# Substitutions in a minibinder against an EMI domain-containing protein

The target is an EMI domain-containing protein from *Macrostomum lignano*.

Target sequence: MSSSWTVSILVVATALAVHLLEPSEAHSVNRVHKVFACQRPMRMIAFKKIGGIPKVALLQYKLIDDHCEKVQTVPRSTDDFYVTQDCRRCERSSSGRWSCSKIRDQAEGADKKSNCRSVLGPDCRPYLVSKNDDEKPCV

Starting binder: DFDKIKEAIIKKVKNEKDEFFDDLDKNGNTGYSKAYRKQLKEEADESLKDLEEFLDYAKRKLSQ

Here is the predicted structure of the unmutated complex.
């Protein structure tokens, strides 16, 4: 599972800080980022070019049962519902346990064109793209 | 020093944000409304503020 199609401003900034700092300082910044992010919900933007078109999603960190998760802001999370960055829909059962399942990537019309396939964008919505390249449009 | 690194990071991220939204605005096929694009730009600006606050926090922790 690749995170290359989901990039946030904070992830980019952390990578730049690691590159510009001494190794020991870079380690310290990385540790502080993990602590800071879950104590204060930070906003992130994930984007990817899908079929030649930039698509975007807004993400945030959310504390879930003592674990820090990157979650979609649309649809809005509640005490018993969230969607992860990697497009898993999670619901809390009456027992209090979380159950997650992968969101389907079937776009409308995918079965009508043999050169097309469906992929999930950074917003976890399905899009039609070229079978050979997610960045190229379906034609 | 850290202040100069912080300024470089903020400038780089701001430029990448500006380039992304320029690209988004030039693509008529996004399906995003003008209102939604404005919301995205506002959230990106808030994300830059969050980044600056994070870097200030990191500076304090590195000095301890």
């Amino acid at each position: 599972m690749s995170s290359s199609w989901t990039v946030s401003i904070l992830v980019v900034a952390t990578a730049l800080a690691v590159h510009l700092l001494e190794p020991s300082e870079a380690h310290s910044v990385n540790r502080v980022h993990k602590v800071f992010a879950c104590q204060r919900p930070m906003r992130m933007i994930a984007f990817k070019k899908i079929g030649g078109i930039p698509k975007v999603a807004l993400l945030q960190y959310k504390l879930i049962d003592d674990h820090c998760e990157k979650v979609q802001t649309v649809p809005r999370s509640t005490d018993d519902f969230y969607v992860t960055q990697d497009c898993r829909r999670c619901e809390r059962s009456s027992s209090g346990r979380w159950s997650c399942s992968k969101i389907r990537d079937q776009a409308e019309g995918a079965d009508k064109k043999s050169n097309c396939r469906s992929v999930l964008g950074p917003d976890c919505r399905p899009y039609l793209v070229s079978k050979n390249d997610d960045e190229k449009p379906c034609v | 020093d850290f202040d100069k690194i912080k300024e470089a990071i903020i400038k780089k991220v701001k430029n990448e944000k500006d380039e992304f939204f320029d690209d988004l605005d030039k693509n008529g096929n996004t399906g995003y409304s003008k209102a939604y694009r404005k919301q995205l730009k506002e959230e990106a600006d808030e994300s830059l503020k969050d980044l600056e606050e994070f870097l200030d926090y990191a500076k304090r922790k590195l000095s301890q």

Every structure and outcome below is a computational prediction, untested by experiment.

## Tyrosine 57 to glutamine

This substitution in the binder's second helix ranks lower than the starting design, which remains the template. Neither version has a reliably modelled binding mode, so contacts cannot explain the difference.

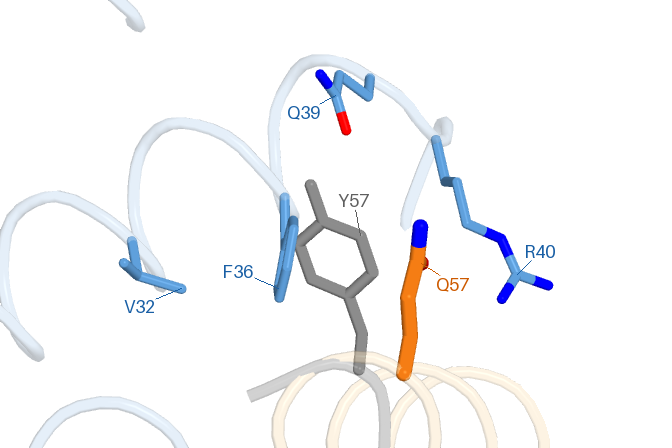
Tyrosine 57 to glutamine near target Val32 and Phe36, with the old side chain gray, the new one orange and target residues blue. The close-ups each come from a single predicted structure, whose polar contacts are dashed; the text goes by what most predictions agree on, which may be fewer bonds.

## Glutamate 46 to tyrosine

Tyrosine at this second-helix position is predicted to be beneficial and enters the template. The binder now adopts a defined pose, with Tyr46 against target Arg43. An aromatic ring offers arginine a broad face, which may help settle the complex.

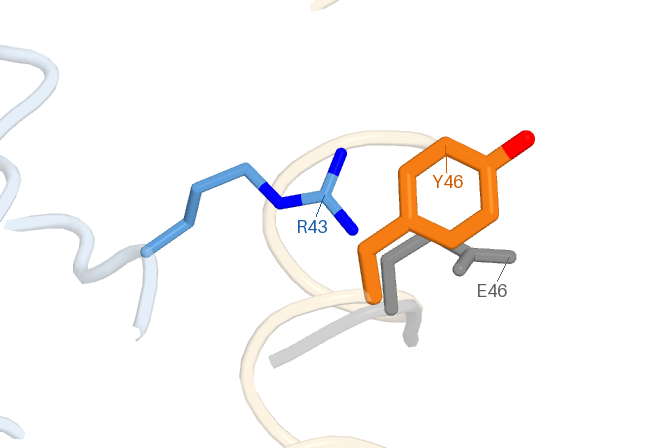
Glutamate 46 to tyrosine beside target Arg43.

## Aspartate 23 to glutamate, leucine 24 to isoleucine

The pair, in the first helix, outperforms the template in silico and is carried forward. Asp23 only grazes target Lys49 and Pro54, whereas the longer Glu23 forms a salt bridge with Lys49. Ile24 keeps the leucine's contact with Pro54. The added reach is a plausible cause, though neither change is tested alone.

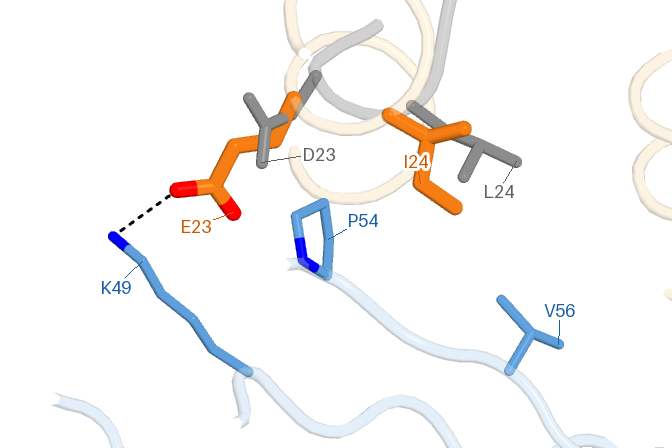
Aspartate 23 to glutamate and leucine 24 to isoleucine, with target Lys49 and Pro54.

## Glutamate 16 to methionine, asparagine 29 to alanine

This variant ranks lower and is set aside. In the first helix, Met16 trades a faint contact with target Ser8 for packing against Val12, and binder Val13 gains target Ala13. Loop residue 29 meets target Ile53 either way. The extra nonpolar contacts do not account for the decline.

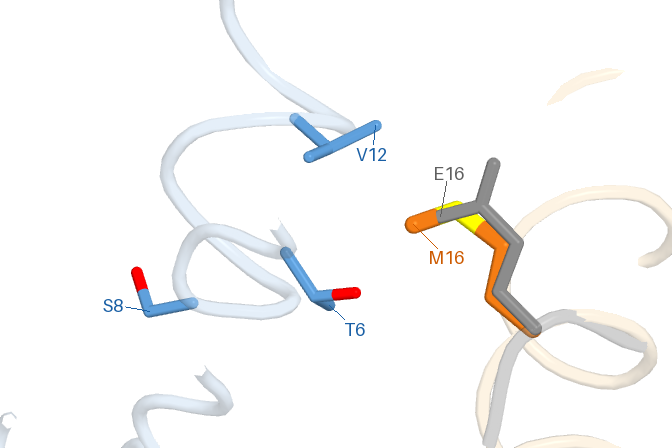
Glutamate 16 to methionine near target Ser8 and Val12.

## Isoleucine 24 to threonine, glutamate 43 to aspartate, glutamate 53 to aspartate

Together these are expected to hurt greatly, and the template stands. Ile24 had rested on target Pro54 and Glu43 on Leu58, while Glu53 skimmed Phe36 and Arg40. With all three side chains smaller, no dependable pose remains, perhaps through lost reach and nonpolar surface.

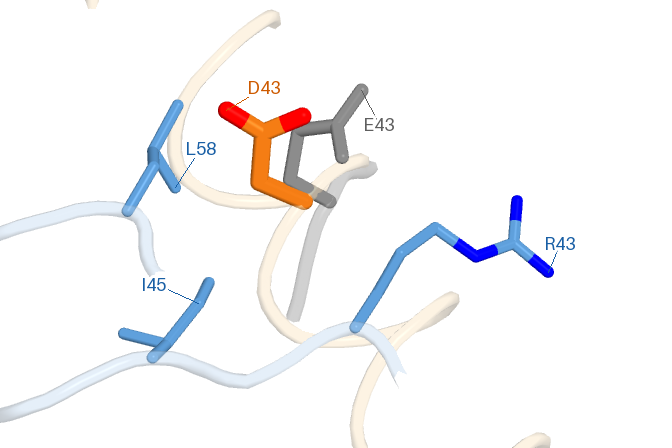
Glutamate 43 to aspartate, overlaid on the earlier pose, with target Arg43, Ile45 and Leu58.

## Lysine 17 to glutamine, phenylalanine 20 to glutamate, asparagine 29 to alanine

The combination ranks higher and becomes the template, although several contacts disappear. Phe20 had spanned target Phe47, Lys48 and Pro54 through Val56; Glu20 keeps only Phe47. Residue 17 moves from Phe47 to Ile45. Ala29 loosens its contact with target Ile53, which binder Asn27 picks up. Binder Asn27 and Thr30 leave Pro54, and binder Ser47 loses a hydrogen bond to the Arg43 backbone. The first helix may sit more comfortably without the bulky ring, but no single substitution can be credited.

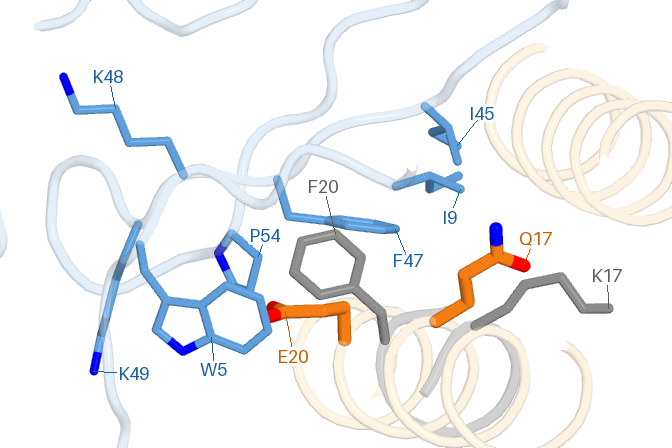
Phenylalanine 20 to glutamate and lysine 17 to glutamine, with target Ile45, Phe47 and Pro54.

## Threonine 30 to histidine

This loop substitution is predicted to be neutral and is not retained. Thr30 lies against target Ile53 and hydrogen-bonds through its backbone to Lys55, while His30 has no lasting partner. Binder Val13 and Ser47 also lose target Ile9 and Met44, respectively. These contacts appear dispensable here.

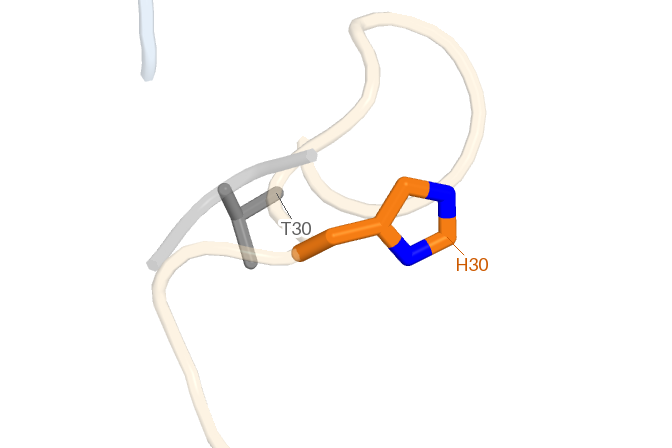
Threonine 30 to histidine, with the old binder overlaid on the new pose and no target residue close enough to draw.

## Aspartate 50 to asparagine

The variant is predicted to bind far more weakly and is discarded. From the second helix, Asp50 contacts target Met42 and Arg43, forming both a salt bridge and a hydrogen bond to the arginine's backbone. Asparagine is similar in size but uncharged, and the pose becomes uncertain, suggesting that the carboxylate is an anchor.

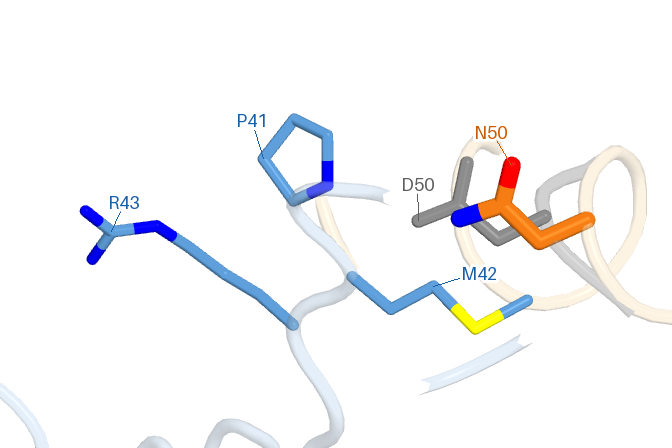
Aspartate 50 to asparagine beside target Met42 and Arg43.

## Isoleucine 24 to phenylalanine, glutamate 43 to methionine

This pair underperforms severely in silico, leaving the template unchanged. Ile24 had fitted against target Phe47 and Pro54, and Glu43 against Leu58; the variant has no credible placement. The ring may crowd its site, or position 43 may need glutamate's combination of length and charge.

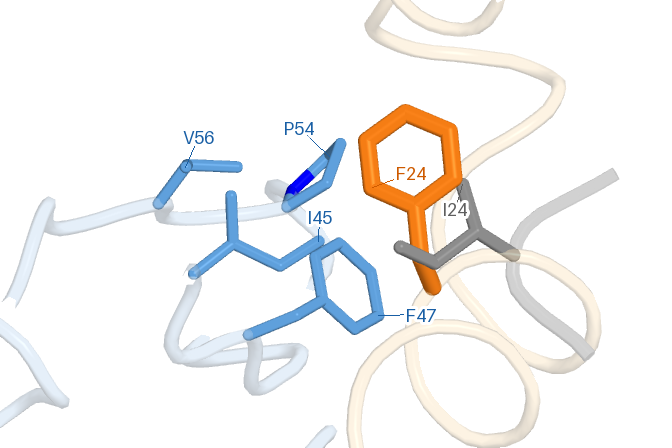
Isoleucine 24 to phenylalanine near target Phe47 and Pro54.

## Alanine 8 to leucine, phenylalanine 21 to tyrosine

These first-helix substitutions rank far lower and are dropped. Ala8 has no consistent target contact, whereas Phe21 meets target Phe47. The pose is lost, possibly because a hydroxyl suits that nonpolar site poorly, although Leu8 could instead disturb the binder itself.

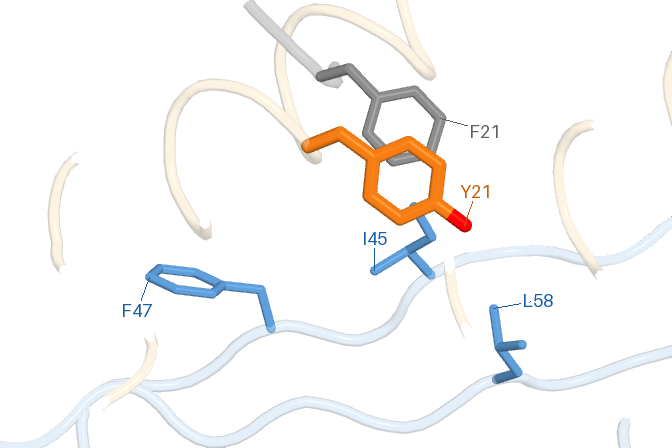
Phenylalanine 21 to tyrosine among target Ile45, Phe47 and Leu58.

## Tyrosine 36 to leucine

Leucine is predicted to be strongly deleterious, so the template keeps tyrosine. This second-helix residue has no persistent target partner, yet replacing it leaves the pose unresolved. Interface contacts offer no explanation.

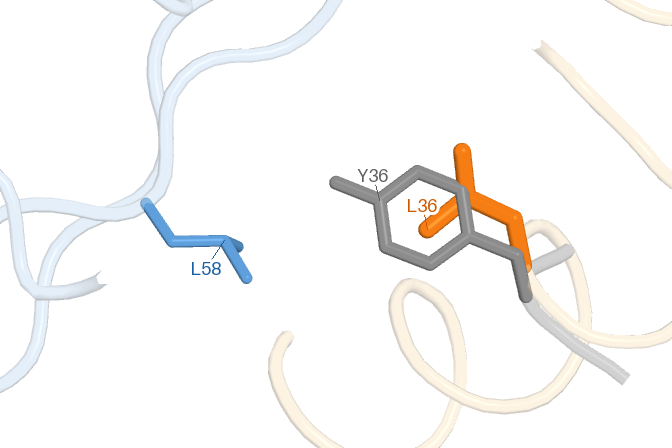
Tyrosine 36 to leucine, overlaid on the earlier pose, near target Leu58.

## Tyrosine 32 to histidine, leucine 40 to arginine, glutamate 43 to aspartate

Much weaker binding is predicted for this trio, which is not adopted. Loop residue Tyr32 had rested on target Val56 and hydrogen-bonded to its backbone, Leu40 had covered Val56 and Leu58, and Glu43 had adjoined Leu58. No reliable pose survives. Placing arginine on this nonpolar strand surface is a likely liability, but all three changes affect the same patch.

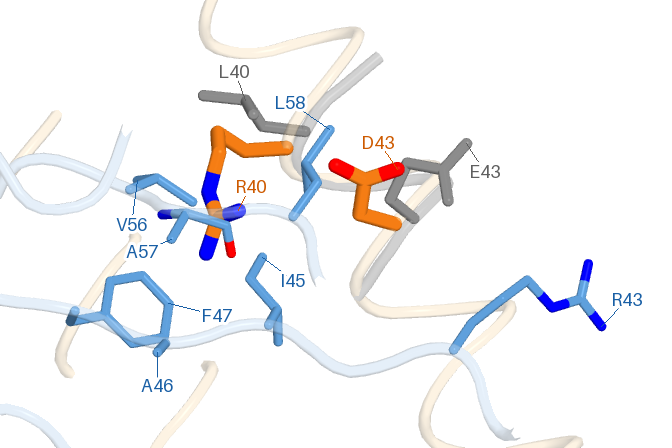
Leucine 40 to arginine and glutamate 43 to aspartate, overlaid on the earlier pose, with target Val56 and Leu58.

## Threonine 30 to histidine, alanine 58 to valine

This variant is predicted to bind more tightly and becomes the template. His30 gives up threonine's backbone hydrogen bond to target Lys55 and only brushes Ile53. Late in the second helix, Val58 lightly touches target Val29 and Val32, which alanine did not steadily reach. Since His30 alone was neutral, the gain probably depends on valine's added nonpolar surface.

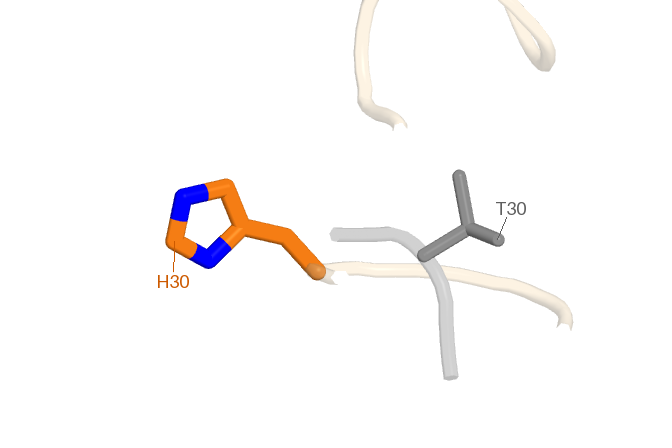
Threonine 30 to histidine, with the old binder overlaid on the new pose and no target residue within drawing range.

## Tyrosine 36 to glutamate, arginine 37 to isoleucine, lysine 49 to glutamate

These second-helix substitutions rank about level with the template and are not kept. Residue 36 swaps a marginal contact with target Leu58 for one with Arg125, and residue 37 stays off the target. Glu49 edges toward target Arg43, and binder Asp50 gains a salt bridge with Arg40. The added charge pairing brings no evident benefit, and in this setting position 36 does not need a ring.

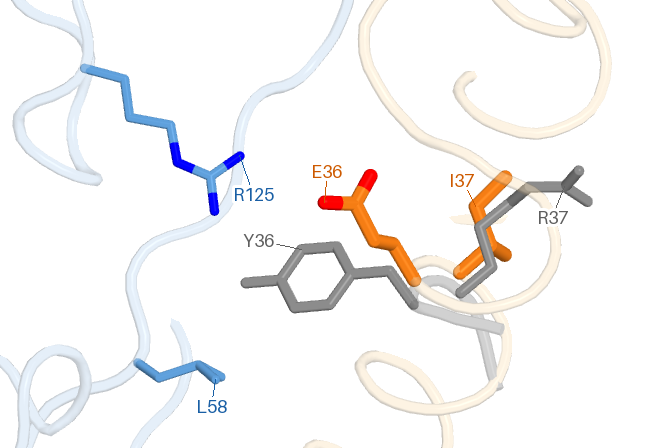
Tyrosine 36 to glutamate and arginine 37 to isoleucine, with target Leu58 and Arg125.

## Glutamine 17 to aspartate, glutamate 20 to phenylalanine

The pair is expected to hurt badly and is rejected. Gln17 had lightly met target Ile9, Ile45 and Phe47, and Glu20 had leaned on Phe47; the variant has no settled pose. Phe20 was compatible with a pose earlier, so its bulk alone is an incomplete explanation. A short, charged Asp17 may be unwelcome among nonpolar neighbors.

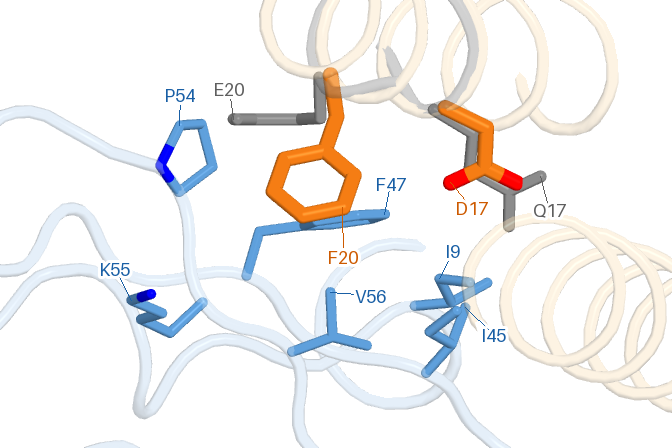
Glutamate 20 to phenylalanine and glutamine 17 to aspartate, overlaid on the earlier pose, with target Ile9, Ile45 and Phe47.

## Lysine 12 to alanine, tyrosine 57 to phenylalanine

The predicted effect is neutral, and the template is retained. Residue 12 has no regular target contact in either form. Phe57 keeps target Phe36 but loses Val32, while binder Phe54 loses Met42. Given the earlier decline with glutamine, the ring at 57 seems to matter more than its hydroxyl.

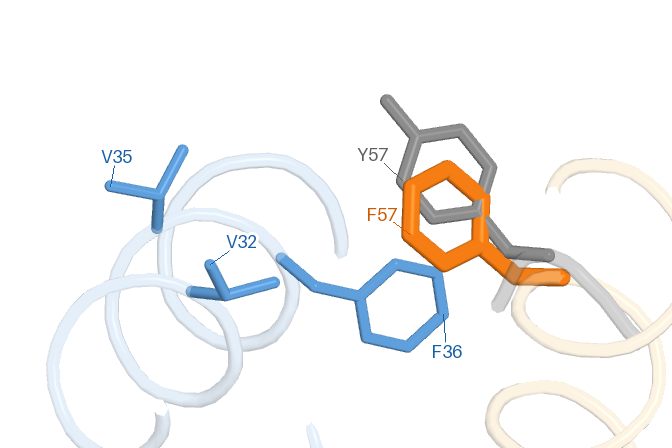
Tyrosine 57 to phenylalanine beside target Val32 and Phe36.

## Tyrosine 32 to asparagine, alanine 44 to lysine, valine 58 to tyrosine

This set ranks far below the template and is abandoned. Tyr32 had lain along target Lys55 and Val56, hydrogen-bonding to the latter's backbone. Ala44 had sat against target Ile45, and Val58 near Val29 and Val32. The pose no longer holds, which could reflect the missing ring or crowding by either enlarged side chain.

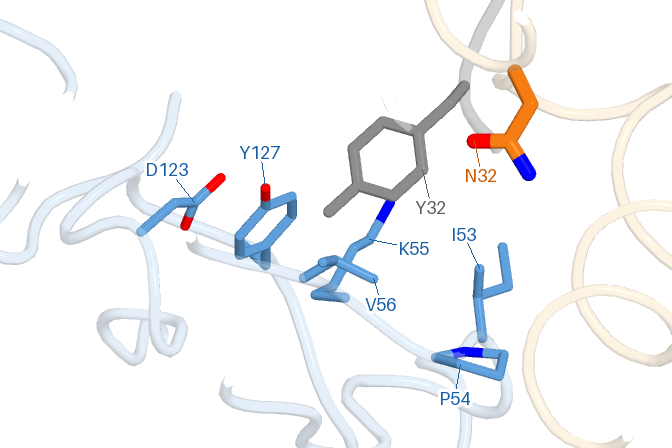
Tyrosine 32 to asparagine near target Lys55 and Val56.

## What the target favors

The best design comes from the trial pairing His30 with Val58. It ranks far above the start and has a confidently modelled interface.

Final binder: DFDKIKEAIIKKVKNEQDEEFDEIDKNGAHGYSKAYRKQLKEEADYSLKDLEEFLDYVKRKLSQ

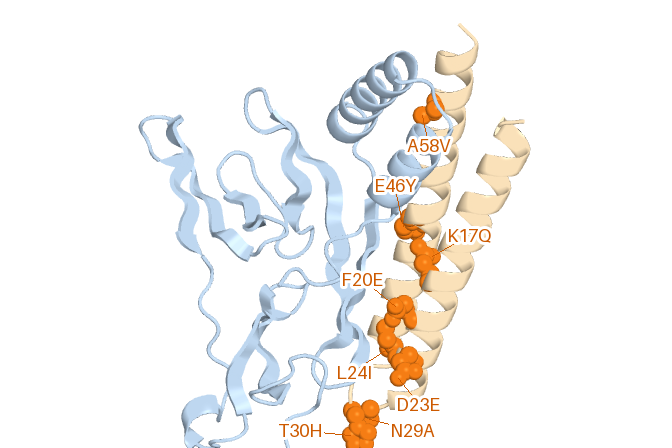
The final complex, with the target pale blue, the binder pale orange and side chains that differ from the start as orange spheres.

The predictions favor an aspartate at binder position 50 and a tyrosine at 46, both engaging target Arg43, with binder Glu53 pairing with Arg40 nearby. The charge at 50 has the clearest support.

The remaining interface is largely nonpolar. Binder Phe21 and Ile24 cover target Phe47, with Ile24 also meeting Pro54. Binder Tyr32, Leu40 and Glu43 line target Val56 and Leu58, and the small Ala44 faces Ile45. Binder Leu51 and Phe54 contact target Met42, while Phe54, an aromatic residue at 57 and Val58 meet the target helix around Val32 and Phe36.

The predictions argue against neutralizing Asp50, or placing leucine at 36 or glutamine at 57. Less certainly, because the changes came in groups, they disfavor resizing Ile24, replacing Phe21, Tyr32 or Glu43, and introducing charge at 40 or 44 or aspartate at 17. Additional contacts alone do not ensure a better prediction.